The target was a RanBP2-type domain-containing protein from Fusarium: MSEMEGVVATQAVVAMDITEPDPHESRDENKPAFDIKKPKPTIQIRDNLLYWKCNQTLHDGSVCGSYNELDFKQCKDCKSRRGIGDDGTDAYGTKIAKIVFVNNKNGEELWQYASEE

The starting design was a 90-residue minibinder: DERIGEAVARAMREYDVGDFESNEDYVEYVIEKLREAGGLDSDIRRDLRKMQRAYKNPYELKYAILEMIKELFGSEEVEELIEELEEAAN

Modelled complex:
Amino acid sequence: MSEMEGVVATQAVVAMDITEPDPHESRDENKPAFDIKKPKPTIQIRDNLLYWKCNQTLHDGSVCGSYNELDFKQCKDCKSRRGIGDDGTDAYGTKIAKIVFVNNKNGEELWQYASEE
Amino acid sequence: DERIGEAVARAMREYDVGDFESNEDYVEYVIEKLREAGGLDSDIRRDLRKMQRAYKNPYELKYAILEMIKELFGSEEVEELIEELEEAAN
């Protein structure tokens, strides 16, 4: 991929670079392909989780991509409610979490952070 | 209902996500097992389809599904699967 590091050059380049696939050479071939140990999902909102990025698909097939303040659960642009697959970011737009699940009965959002605190 | 979680967890042990040719096939299998156990509704089906689209990596998809089932139904079997997956990821 050419390095079109755009204005929103999150610390991670595009998400497709998050694969870190160096498998254990000595284990067996059916080992799951997890690359990085991640913290357990939690309902906890960390102090640096300040925005969220809407990843919902629009009617024309494109991804919304809007950044929204964490206090607002409806995307300002596409009006989708925050949910599965949307990203959480810090003040700089760096992806630090992803919503795994939203329990519809109580509205609790289960976030998986990319790393330990 | 923990019996639903147990039944689905046993099904997910029988065929792992890697046994399927695609994430779509895996999600169809999970949907079917949830329906057989009596735990499927339209919200769960929709959420599984969203997870299918949100996760390219099949084991990340499996993890998200297990966390959903744990939150909705609970069960020691589901928690054991989650722990096994976490250990395999180091």

The site combined strands and loops. Binder helix 3 and the following loop lay against target I84, K98 and F101, helix 4 stretched from target P32 and F34 past P41 to F101, and helix 5 reached target F34 and K40. All structures and binding effects here were computed, not measured. Each variant was compared with the parent sequence, the best design up to that point.

K62M, in binder helix 4, came out far behind in the prediction. The lysine had no stable contact with the target, yet with methionine the binder could not be placed reliably. The contacts do not explain the loss.

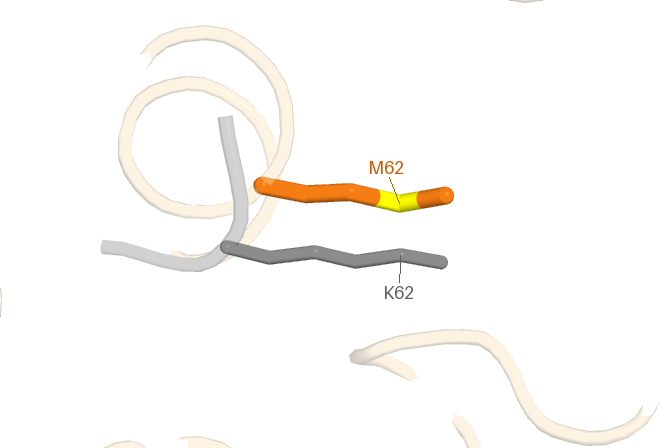
Binder K62M, with the old side chain gray and the new one orange; target residues, blue in close-ups, are too distant to appear here. Each close-up shows one of several predicted models, with close polar atoms joined by dashes; the text follows the consensus of the predictions, so the two can differ.

The binder loop replacements D16G and G18S also fell far behind the starting design. Neither original residue had a lasting target contact, and the variant had no dependable binding position. Moving a glycine may have altered the loop's preferred shape.

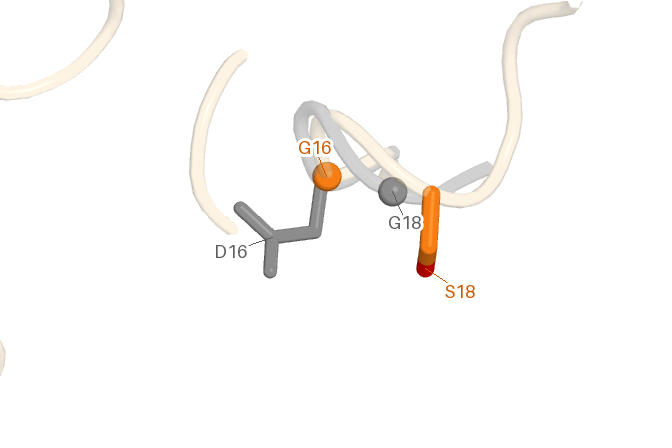
Binder D16G and G18S laid onto the parent's pose, with no target residue near enough to draw.

Combining V17P, M51I and E67W put the next variant far ahead in the prediction. Binder loop position 17 stayed off the interface, while I51 in helix 3 kept the methionine's contact with target I84 but lost F101. In helix 4, E67 had touched only target P41, whereas W67 spread across K40, P41 and L110. The binder shifted, its Y55 forming a hydrogen bond to target Q112 and its E71 reaching target L110. A broad ring on largely nonpolar surface is a plausible explanation, though no replacement was tested alone. All three entered the parent sequence.

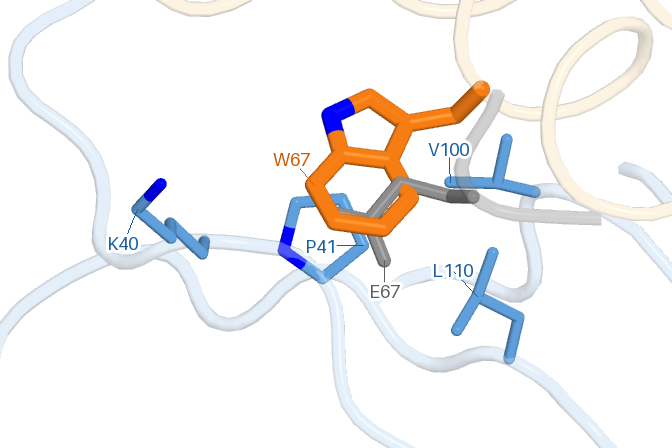
Binder E67W with target K40, P41, V100 and L110.

G18R, E60W and E84Q together landed far behind this new parent, with no trustworthy placement on the target. Of the original binder residues, only E60 in helix 4 had a consistent partner, forming a salt bridge with target K38. Trading that charge pair for a bulky ring may have contributed.

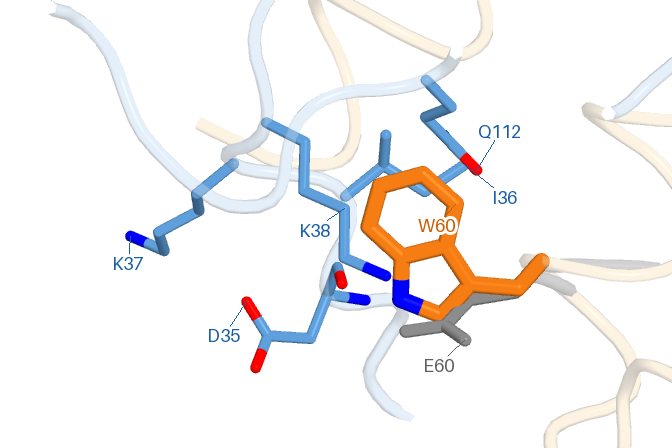
Binder E60W laid onto the parent's pose, with target D35, I36, K37, K38 and Q112.

Y15R with E71M came out ahead in the prediction. Binder loop position 15 made no regular contact before or after. In helix 4, M71 lay against target F101 and L110 just as the glutamate had, and a shift brought binder D47 against F101 too. Methionine probably suits these hydrophobic neighbours better than a charged group, although the arginine's share is unknown. Both replacements were carried forward.

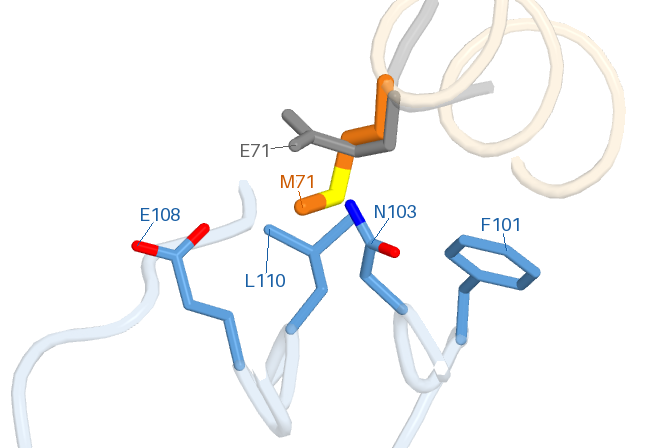
Binder E71M with target F101, N103, E108 and L110.

On its own, G18S finished level with the parent sequence and was not kept. Neither glycine nor serine engaged the target from this binder loop. That suggests the earlier loss involved D16G, although the parent had changed since.

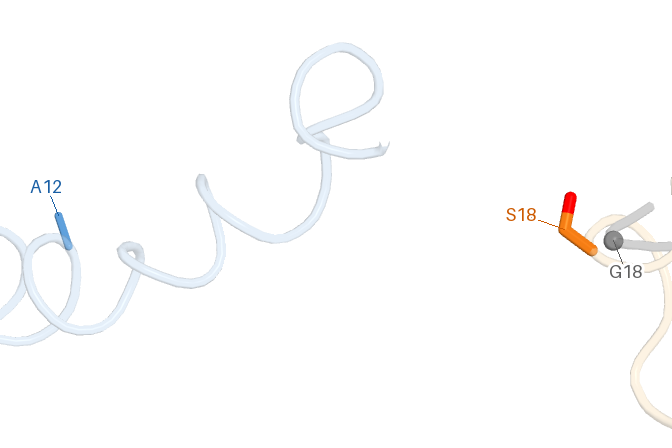
Binder G18S with target A12.

A variant carrying D16G, G18S and M71F came out behind. The binder's loop positions remained outside the interface, while F71, in a shifted pose, touched target F101 but no longer L110. A rigid ring may fit here less well than flexible methionine, but the loop replacements could also be responsible.

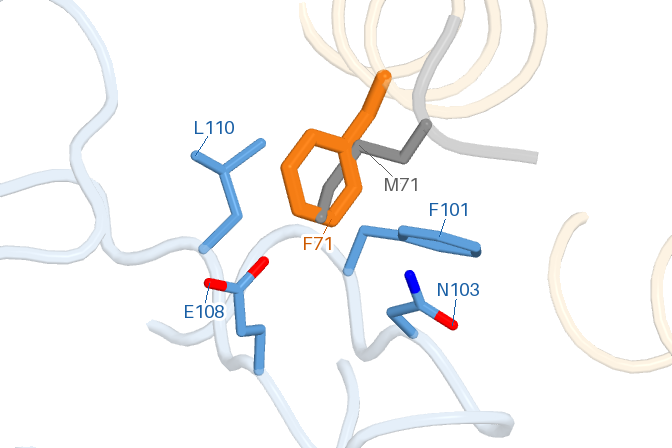
Binder M71F with target F101, N103, E108 and L110.

Y59F, E86W and A88L left the prediction about even. Binder position 59, in helix 4, moved from target F34 to I36. In helix 5, W86 still lay against target K40 but exchanged the salt bridge for a hydrogen bond to the K38 backbone, and L88 lost the alanine's glancing contact with target F34. As the binder shifted, its D41 paired with target K105 and its Y55 met target P32 and A33, but its D47 and K50 lost their contacts. Gains and losses apparently cancelled, and the parent stayed.

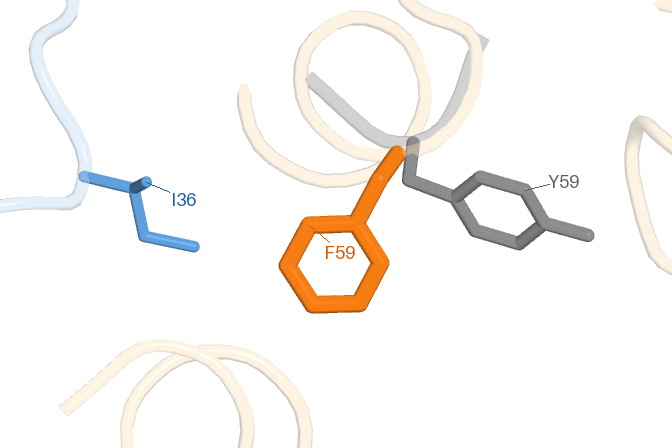
Binder Y59F with target I36, the old binder laid onto the new pose.

With K50A, E60Q and Y63F, the design dropped far behind. Binder A50 in helix 3 still touched target I84, but Q60 lost the salt bridge to target K38, and F63 in helix 4 kept target P41 while losing I36. The pose moved as well. The missing charge or the missing tyrosine hydroxyl could each have mattered.

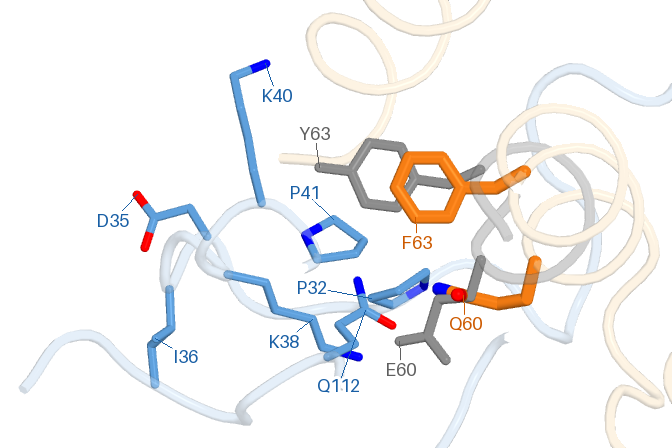
Binder Y63F and E60Q with target residues including I36, K38 and P41.

The single replacement E86K came out behind in the prediction. Binder E86 had formed a salt bridge with target K40, and the lysine kept only the packing. The binder shifted and its E83 paired with K40 instead, which apparently did not make up for putting two positive charges together.

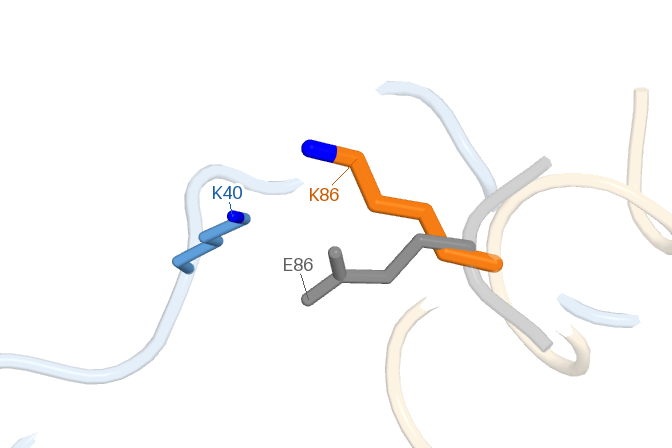
Binder E86K with target K40, the old binder laid onto the new pose.

R46S, Y59E and M71Y ended far behind the parent sequence. Binder position 46, in helix 3, had no persistent contact either way, and E59 still lay against target F34. Binder Y71 kept target F101, lost L110, and gained N103 and a hydrogen bond to E108. The new contacts may have been outweighed by the loss of L110 or the charge beside F34.

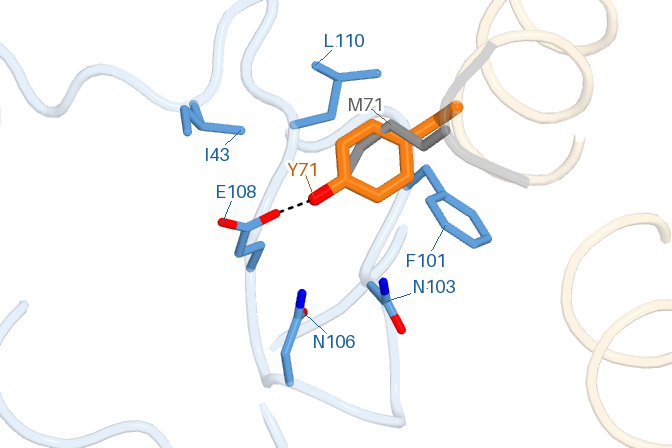
Binder M71Y with target residues including F101, N103, E108 and L110.

Y59E alone came out behind. The binder's tyrosine had rested on target F34, whereas the glutamate touched P32 instead, suggesting that the pairing of aromatic rings was useful. The milder loss implies that R46S, M71Y or both added to the previous setback.

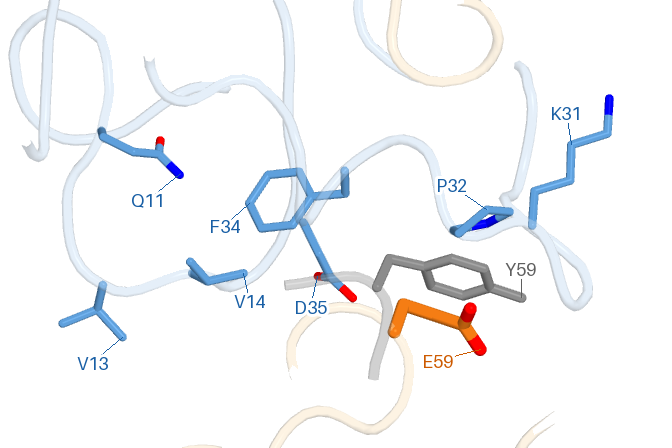
Binder Y59E with target residues including K31, P32, F34 and D35.

K50L tied with the parent in the prediction and was not adopted. Both binder side chains leaned on target I84, so leucine can probably stand in for the hydrocarbon stretch of lysine.

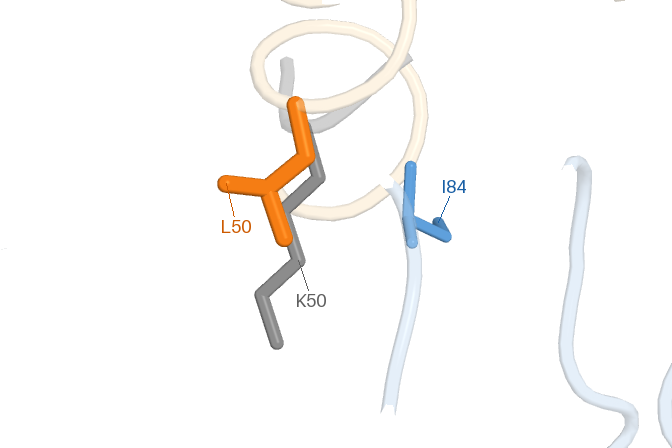
Binder K50L with target I84.

Pairing Y63F with M68R sent the design far behind, and no reliable complex emerged. In binder helix 4, Y63 had covered target I36 and P41, and M68 had sat against target F101. Arginine may be poorly tolerated in that hydrophobic contact, but both variants containing Y63F fared badly, so the blame cannot be assigned.

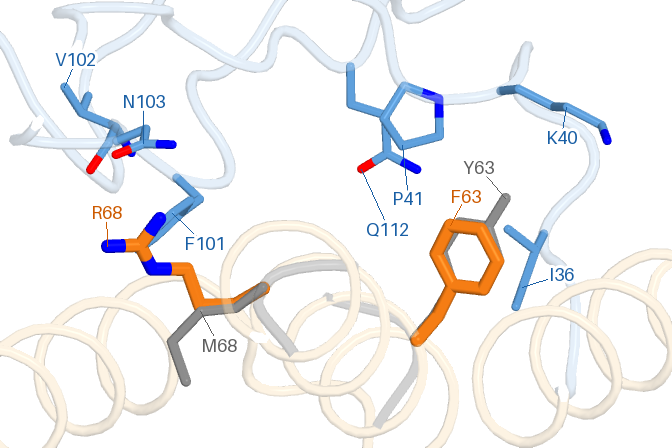
Binder Y63F and M68R laid onto the parent's pose, with target residues including I36, P41 and F101.

D47S with E60I fell behind in the prediction. In binder helix 3, S47 kept target F101 but lost I84, while I60 in helix 4 swapped the salt bridge to target K38 for packing against D35 and I36. The shifted binder gained contacts through M71 and E86, but its Y55, Y59 and Y63 came away from target K98, F34 and P41, respectively. Once more, removing E60 accompanied a loss, though it was never replaced alone.

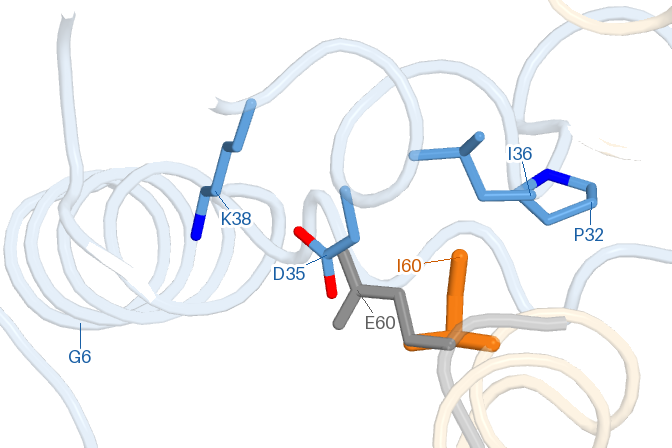
Binder E60I with target residues including D35, I36 and K38.

Y55F, in the binder loop after helix 3, came out ahead and was kept. The tyrosine had lain against target K98, and phenylalanine reached V100 as well. The accompanying shift separated binder D47 from target F101 and binder M71 from target L110. Removing the hydroxyl probably let the ring settle onto the nonpolar part of that strand.

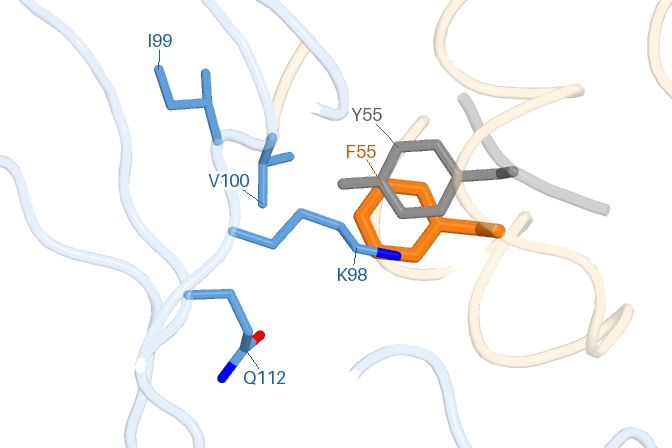
Binder Y55F with target K98, I99, V100 and Q112.

That variant was the best overall, far ahead of the start in the prediction, and carried Y15R, V17P, M51I, Y55F, E67W and E71M: DERIGEAVARAMRERDPGDFESNEDYVEYVIEKLREAGGLDSDIRRDLRKIQRAFKNPYELKYAILWMIKMLFGSEEVEELIEELEEAAN

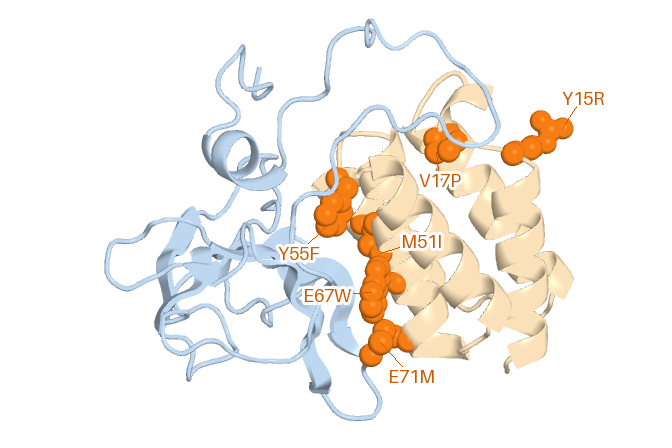
The final complex, with the target pale blue, the binder pale orange and side chains that differ from the start as orange spheres.

Against this target, the predictions favor a hydrophobic binder face: tryptophan at 67 over target P41 and L110, binder M68, M71 and L72 around target F101, and phenylalanine at 55 against target K98 and V100. Of the retained replacements, only Y55F was tested alone. Binder positions 47, 50 and 51 cover target I84, with lysine or leucine serving about equally at 50, while binder Y59 and Y63 supply aromatic rings for the target loop from P32 to P41.

Beside that face, the predictions favor glutamates at binder 60 and 86, opposite target K38 and K40. They argue directly against lysine at 86 and glutamate at 59. Less certainly, since these came with other changes, they discourage removing binder E60, or introducing phenylalanine at 63, arginine at 68 or an aromatic ring at 71. Even binder positions with no target contact deserve care, as K62M showed.